The target is a bacterial BrnT family toxin.

Target sequence: MPGQPECSNILLVKCEWDEHKSAANKAKHGFSFEDAERFDWDTAITDPDVRKDYGEDREIAIGCLDRSICVLVYTKRGGIVRIISLRKANKRERKHYEEAA

Starting nanobody sequence: QVQLVESGGGLVQPGGSLRLSCAASGFNFSSFAINWVRQPPGKGLEWVSGISGRRGTPTYADSVEGRFTIIRDNDKKMVYLQMTSLKTEDTAVYYCAKDNIAFDGIENPEALLDSEGQGTQVTVSS

Folding the sequences together gives this model.
């Protein structure tokens, strides 16, 4: 399906995002949501995002993106992954991933 | 659904030993640190010990280091807390909890408990 955004490492699922939020994420964190295509889902660790009640089930993943450990926040809607934010992991988060991998 | 079930508590004398068990299910066990936290009577939660996921690196609160040993068995999805040289100050309800990507359980023990286990009572008394 040429011209559609998709997460190459998420078999049987498609990714989607708001382009304005992707641009805002790039301005804030240095990543567009297209960069999530290079996120290594196979070795990622995922967990529910319990930081607050968002009115929807958000998930948080920590994993490799290029040469960095990154944190990806997303929801699932009918088998589609909706990307909410993408950033580098902080020191605590990176250590968690390295100790679990 | 994530479940962690504690067992092995009881009444022991000062200087005695006890081994707590934690049975885990509903998540990718080897990918997460598991922590023991405790609540002494009338007090808040206190982090006791943790063990990292696949590497299995243990950490301990100063108050228990040298007396308690945390062990995990990833094949059985079990974590144990071997307690020795028990003191009356160790009297508490002990909970095991899965660590979170969002929170560090060492600095935020309250964030680890989402009303999942009932805990297991340890009472150290003569």

Every structure and outcome here comes from comparing computed models, not from measurement.

## Variant 1

Is binding lost with the nanobody edits Ser52Thr and Asp99Leu?

Prediction: Yes, modelled binding declines. Binder Ser52 hydrogen-bonds to target Glu99, while binder Asp99 only grazes the toxin. The variant has no reliable placement, so its contacts are unknown, but threonine's extra methyl may crowd that hydrogen bond. The starting nanobody remains the working design.

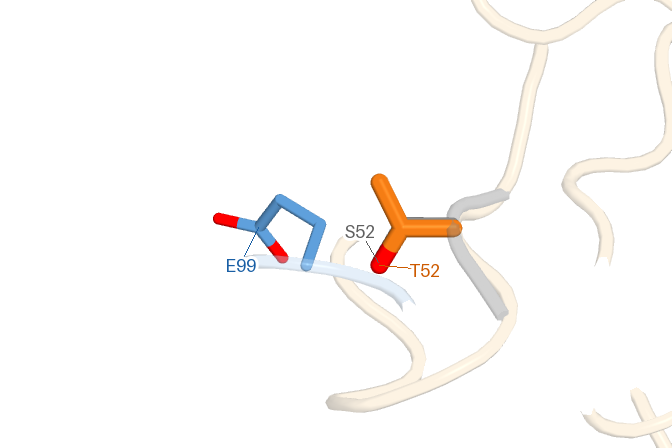
Ser52Thr overlaid on the earlier pose near target Glu99, with the old side chain gray, the new one orange and the target blue. In every panel, a dashed line is a polar contact in that particular model; only those that persist from model to model count as bonds in the text.

## Variant 2

How do Phe32Tyr and Ile101Phe alter the interaction?

Prediction: The modelled interaction is diminished. Binder Phe32 rests on target Ile45 and Asp47, and binder Ile101 fills a patch formed by target Ile45, Thr46, Asp47, Ile60 and Ile62. The new pose is uncertain, though an aromatic ring may be too bulky for that patch.

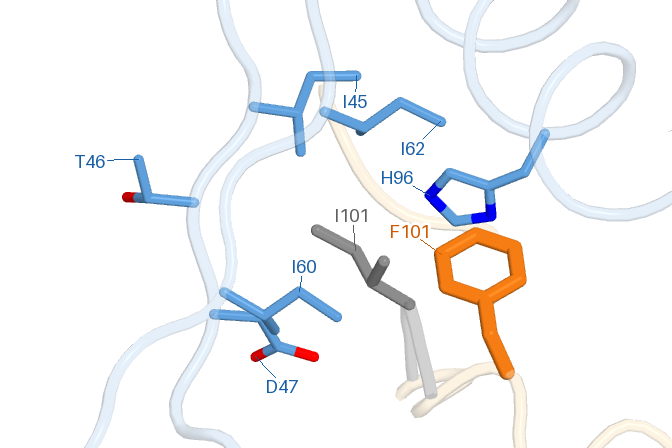
Ile101Phe overlaid on the earlier pose near target Ile45, Ile60 and Ile62.

## Variant 3

Is the binder improved by Ser31Tyr, Gly53Thr, Thr57Arg and Asp99Asn?

Prediction: It appears not; predicted binding worsens. Binder Ser31 touches target Ile45, binder Gly53 lies beside target Glu99, and binder Thr57 hydrogen-bonds to that glutamate. Larger residues may crowd these spots, but no dependable pose shows which edit matters.

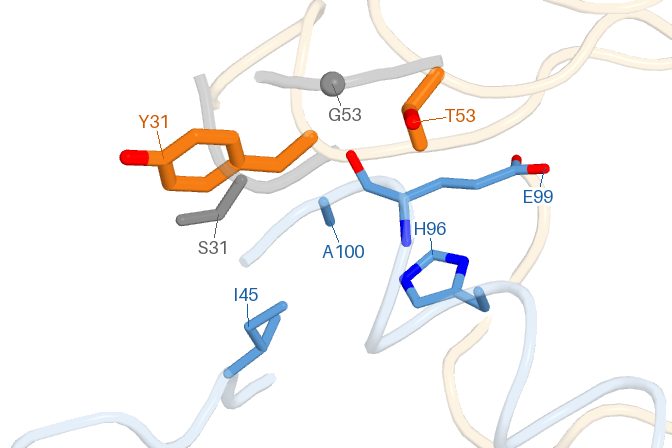
Ser31Tyr and Gly53Thr with target Ile45, His96 and Glu99.

## Variant 4

Are Ala102Phe and Phe103Met likely to hurt the interaction?

Prediction: Yes, they are expected to hurt it. Both original residues lie against target Arg51. Moving the ring one position earlier may spoil that fit, although the variant cannot be placed reliably.

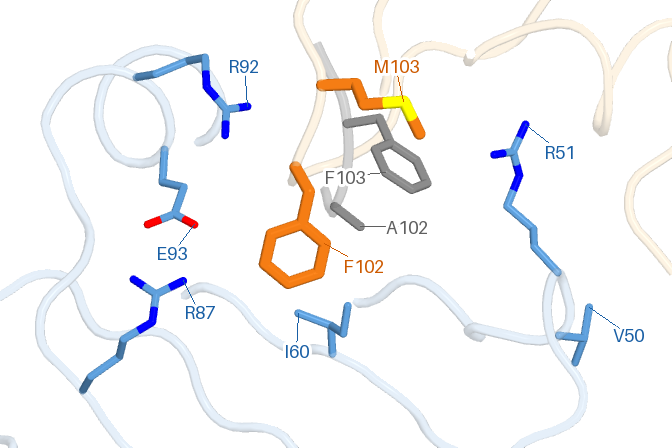
Ala102Phe and Phe103Met with target Val50, Arg51 and Arg92.

## Variant 5

Is binding lost with Ser30Val and Ile101Leu?

Prediction: No, a gain is predicted. Binder Leu101 keeps isoleucine's contacts, including a backbone hydrogen bond to target Asp47, and also reaches target His96. Binder Val30, like the serine, only brushes target Ala100. Leucine branches farther from the backbone and may fit this largely hydrophobic patch better, though neither edit is tested alone. This becomes the working design.

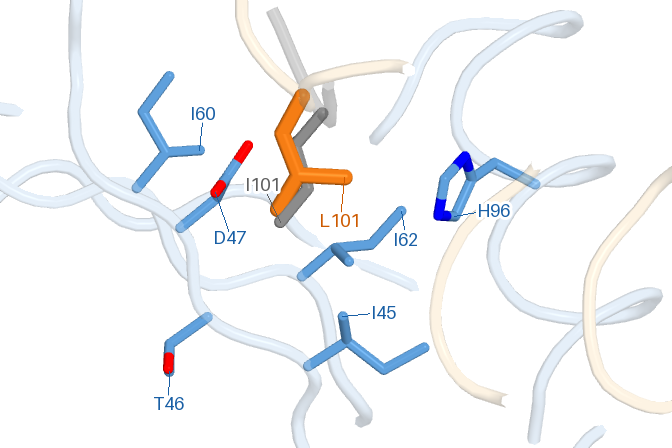
Ile101Leu with target Ile45, Asp47, Ile60 and His96.

## Variant 6

How do Arg54Gln and Leu101Val alter the interaction?

Prediction: The modelled interaction is greatly diminished. Binder Arg54 shares a backbone hydrogen bond with target Glu99 and leans on target Ala100. The new contacts are unresolved, but valine may be too short to fill leucine's place.

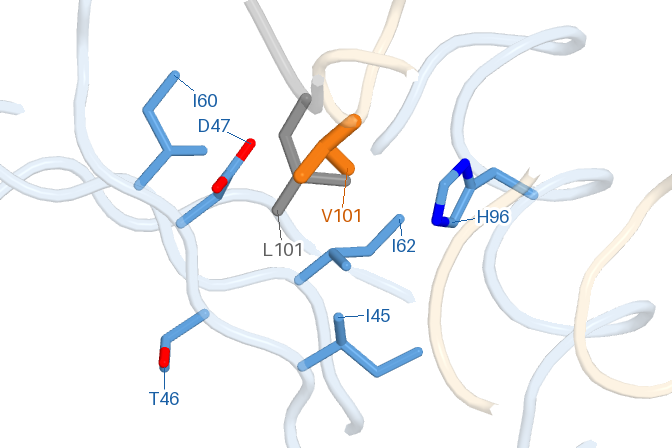
Leu101Val overlaid on the earlier pose near target Ile45, Ile60 and Ile62.

## Variant 7

Is the binder improved by Gly53Leu and Arg54Leu?

Prediction: It appears not; predicted binding worsens sharply. This binder loop runs along target Glu99 and Ala100. Glycine allows close approaches and backbone angles that leucine cannot, so the loop may be distorted, though no trustworthy pose confirms it.

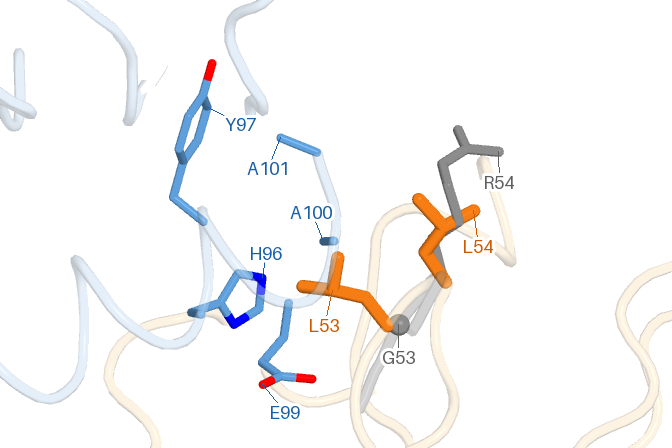
Gly53Leu and Arg54Leu overlaid on the earlier pose near target Glu99 and Ala100.

## Variant 8

Are Gly53Ala, Asn100His, Ala102Leu and Asp104Ser likely to hurt the interaction?

Prediction: Yes, weaker binding is expected. Binder Ala102 contacts target Arg51 and binder Asp104 contacts target Arg92, while the other two positions hardly meet the toxin. The variant finds no settled pose, and the old contacts do not single out a cause.

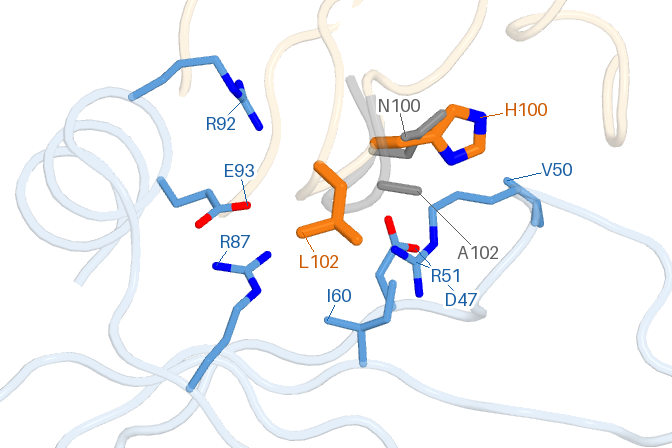
Ala102Leu and Asn100His with target Asp47, Val50 and Arg51.

## Variant 9

Is binding lost with Asn100Arg and Phe103Glu?

Prediction: Yes, modelled binding declines steeply. Binder Asn100 makes only marginal contact, but binder Phe103 covers target Val50 and Arg51, and its backbone bonds to target Arg92. Swapping that ring for a carboxylate plausibly removes nonpolar packing, although the new arrangement is unknown.

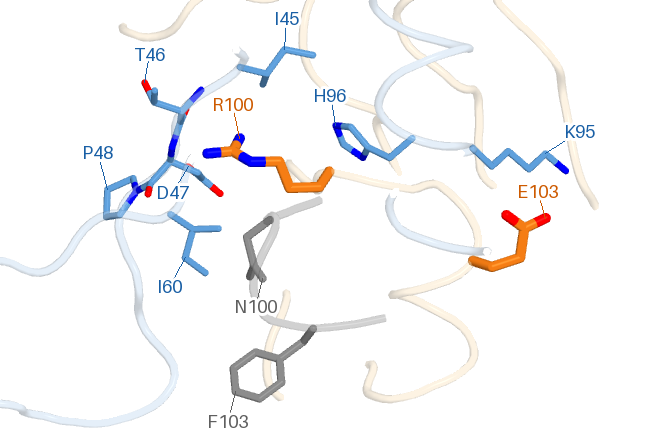
Phe103Glu and Asn100Arg overlaid on the earlier pose with target Asp47, Pro48 and His96.

## Variant 10

How do Leu101Ile and Ala102Leu alter the interaction?

Prediction: They leave the modelled interaction about the same. Binder Ile101 gives up target Ile45 and His96, while binder Leu102 keeps target Arg51 and adds Ile60. The loss and gain may cancel, and the working design stays as it is.

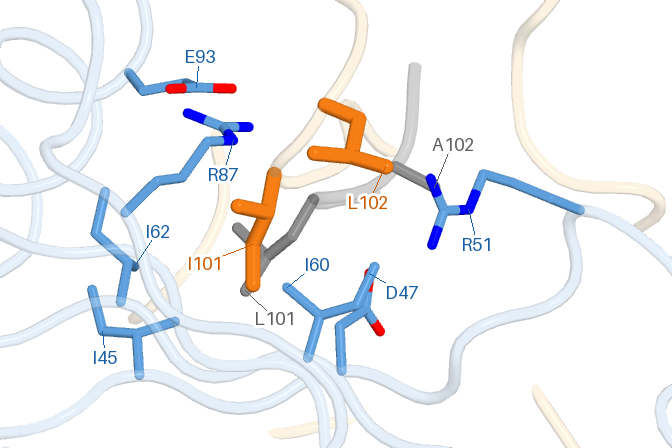
Leu101Ile and Ala102Leu with target Ile45, Arg51 and Ile60.

## Variant 11

Is the binder improved by Phe32Arg, Arg54Lys, Thr57Gln and Leu101Met?

Prediction: It appears not; predicted binding is far worse. The edits affect both the packing around target Ile45 and the hydrogen bonding to target Glu99. Either could suffer, and without a credible pose their effects cannot be separated.

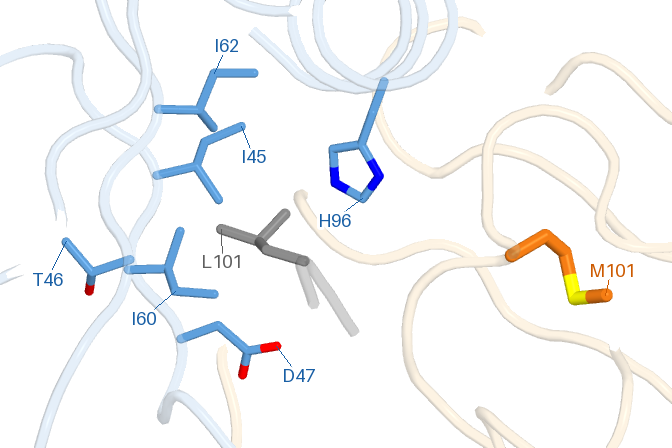
Leu101Met overlaid on the earlier pose near target Ile45, Ile60 and Ile62.

## Variant 12

Are Arg55His, Ala102Gly, Phe103Tyr and Asp104Asn likely to hurt the interaction?

Prediction: Yes, they are expected to hurt it badly. Binder Arg55 forms a salt bridge with target Glu99, which a shorter, mostly neutral histidine would struggle to keep. The other edits alter the loop facing target Val50, Arg51 and Arg92. No clear pose emerges to locate the damage.

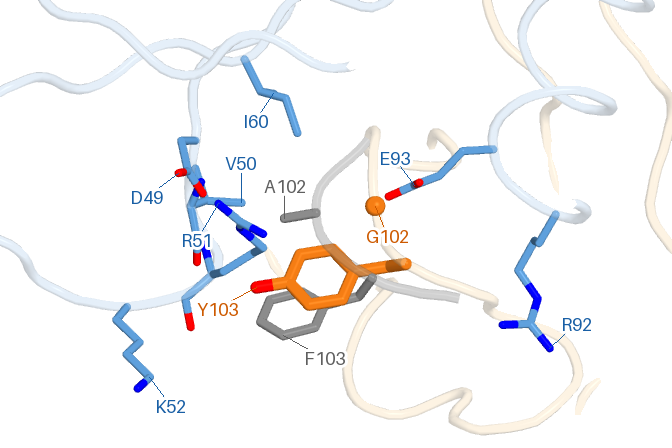
Phe103Tyr and Ala102Gly with target Val50, Arg51 and Arg92.

## Variant 13

Is binding lost with Val30Ile, Ser31Met, Gly53Val and Arg55His?

Prediction: Yes, modelled binding declines. Binder Ser31 touches target Ile45 and bonds through its backbone to target His96. The new contacts are uncertain, but losing binder Gly53 or Arg55 may again disturb the loop beside target Glu99.

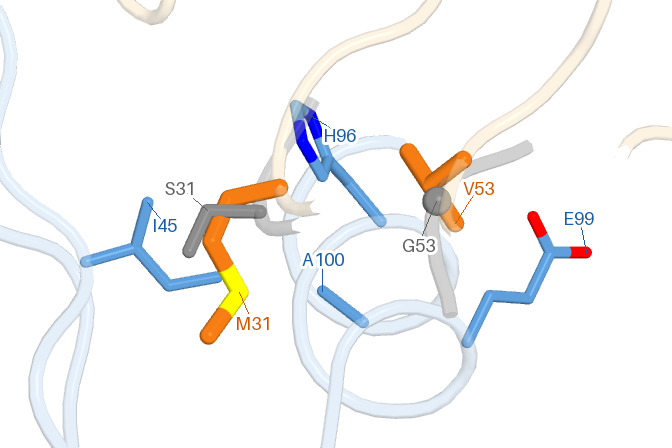
Ser31Met and Gly53Val with target Ile45, His96 and Glu99.

## Variant 14

How do Ser52His and Thr57His alter the interaction?

Prediction: The modelled interaction is severely diminished. Both original residues offer a small hydroxyl group that hydrogen-bonds to target Glu99. Rigid imidazole rings may not reproduce that geometry, though the variant's placement is too doubtful to tell.

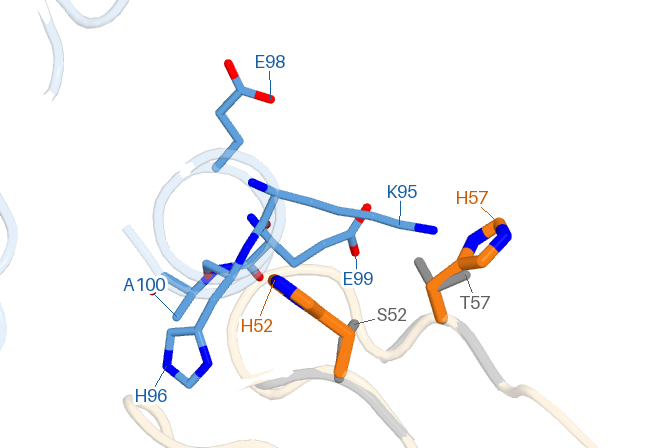
Ser52His and Thr57His overlaid on the earlier pose near target Glu98 and Glu99.

## Variant 15

Is the binder improved by Thr57Arg and Asn100His?

Prediction: It appears so; predicted binding strengthens. Binder Arg57 replaces threonine's hydrogen bond to target Glu99 with a salt bridge, and binder His100 settles against target Val50, which asparagine only skimmed. Binder Arg55 also gains a hydrogen bond to the backbone of target Glu98, and the binder Leu101 backbone gains one to target Arg92.

Charge pairing and closer packing may both help. Each edit appeared earlier in a losing variant, so a group's result need not apply to its members. Both enter the working design.

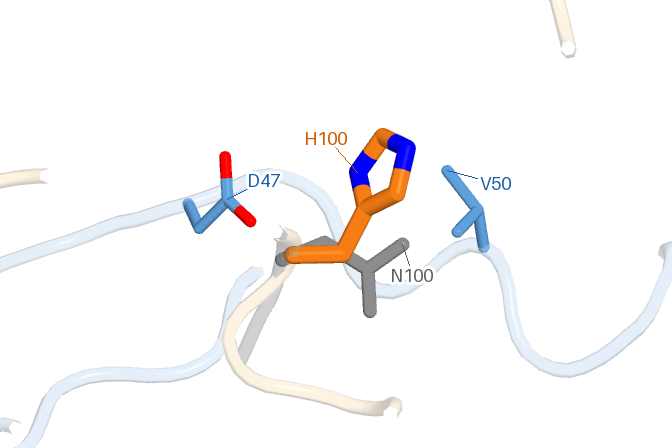
Asn100His with target Asp47 and Val50.

## Variant 16

Are Leu101Ile and Ala102Ile likely to hurt the interaction?

Prediction: Yes, weaker binding is expected. Binder Ile101 loses target His96 and the backbone bond to target Asp47, and binder Phe103 leaves target Val50. These losses seem to outweigh binder Ile102 reaching target Ile60 and binder His100 hydrogen-bonding to target Asp47.

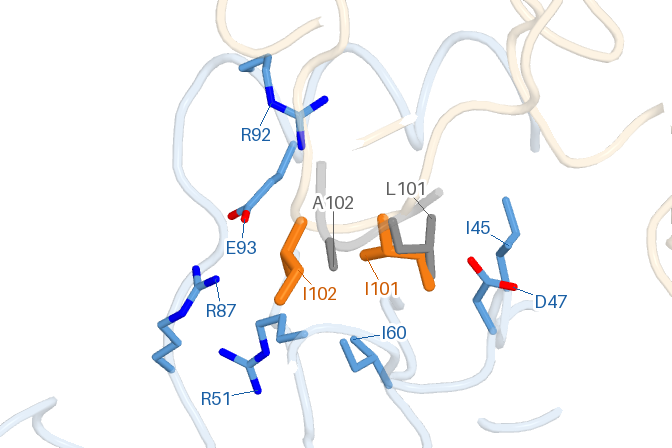
Leu101Ile and Ala102Ile with target Asp47, Arg51 and Ile60.

## Variant 17

Is binding lost with Ser31Glu and Ala33Pro?

Prediction: No, a gain is predicted. Binder Glu31 keeps serine's contacts, while binder Pro33 presses against target His96, which alanine scarcely reached. Binder Phe32 now meets that histidine too, and binder Arg54 touches target Ala101, although binder Phe103 loses its backbone bond to target Arg92. Fuller packing around the histidine may explain the gain. Both edits join the working design.

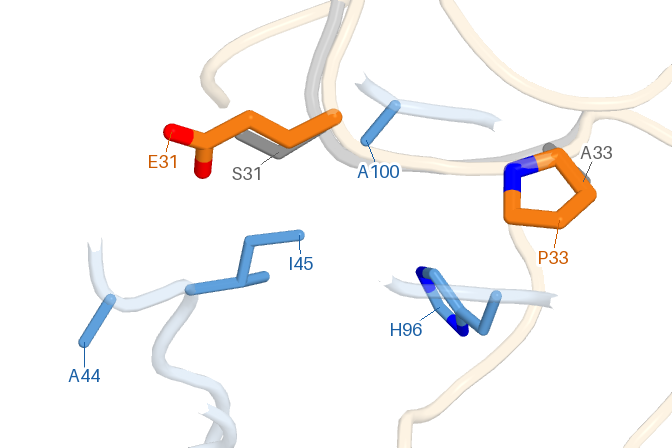
Ser31Glu and Ala33Pro with target Ile45 and His96.

## Variant 18

How do Ala102Leu, Asp104Ser, Gly105Ala and Ala111Arg alter the interaction?

Prediction: The modelled interaction is enhanced. Binder Leu102 retains alanine's contacts and adds target Ile60. The long binder Arg111 hydrogen-bonds to the backbone of target Arg51, where alanine made no lasting contact. Binder Ser104 largely withdraws from target Arg92, and binder position 105 still has no stable partner. Binder His100 gains packing with target Asp47 and a hydrogen bond to the target Pro48 backbone. The added reach probably helps, though no edit is isolated. All four are kept.

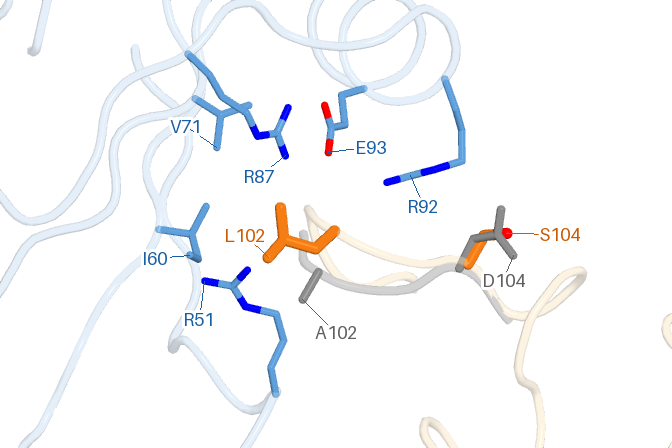
Ala102Leu and Asp104Ser with target Arg51, Ile60 and Arg92.

## What the predictions favor

Variant 18 is the best design overall, with a confidently modelled interface and far better predicted binding than the start.

Final sequence: QVQLVESGGGLVQPGGSLRLSCAASGFNFVEFPINWVRQPPGKGLEWVSGISGRRGRPTYADSVEGRFTIIRDNDKKMVYLQMTSLKTEDTAVYYCAKDHLLFSAIENPERLLDSEGQGTQVTVSS

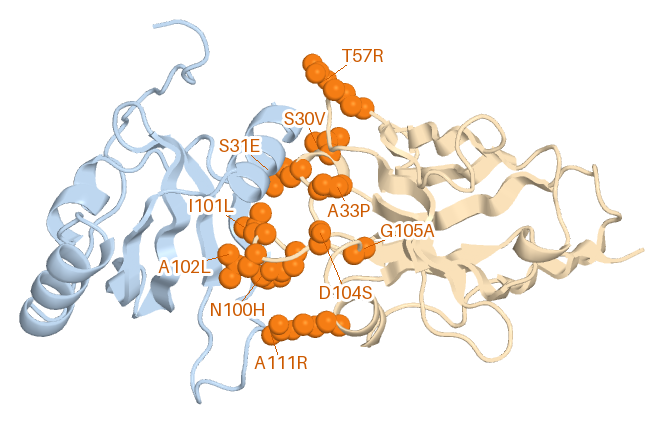
The final complex, with the target pale blue, the binder pale orange and side chains that differ from the start as orange spheres.

The predictions favor aliphatic packing on the target's Ile45, Ile60 and Ile62 patch, with leucine at binder position 101 and, less certainly, 102. Binder Phe32 and Pro33 supply rings against target His96, while binder His100 and Phe103 cover target Val50.

They also favor positive and hydrogen-bonding partners for the target's acids. Binder Ser52, Arg55, Arg57 and the Arg54 backbone surround target Glu99, and binder Lys98 forms a salt bridge with target Asp47. A long donor at binder position 111 reaches the target Arg51 backbone.

They argue against enlarging binder Ser52 or Gly53, replacing binder Arg54, Arg55 or Phe103, or putting phenylalanine, valine or methionine at position 101. Each of these edits was tried only alongside others, so the cautions are inferences.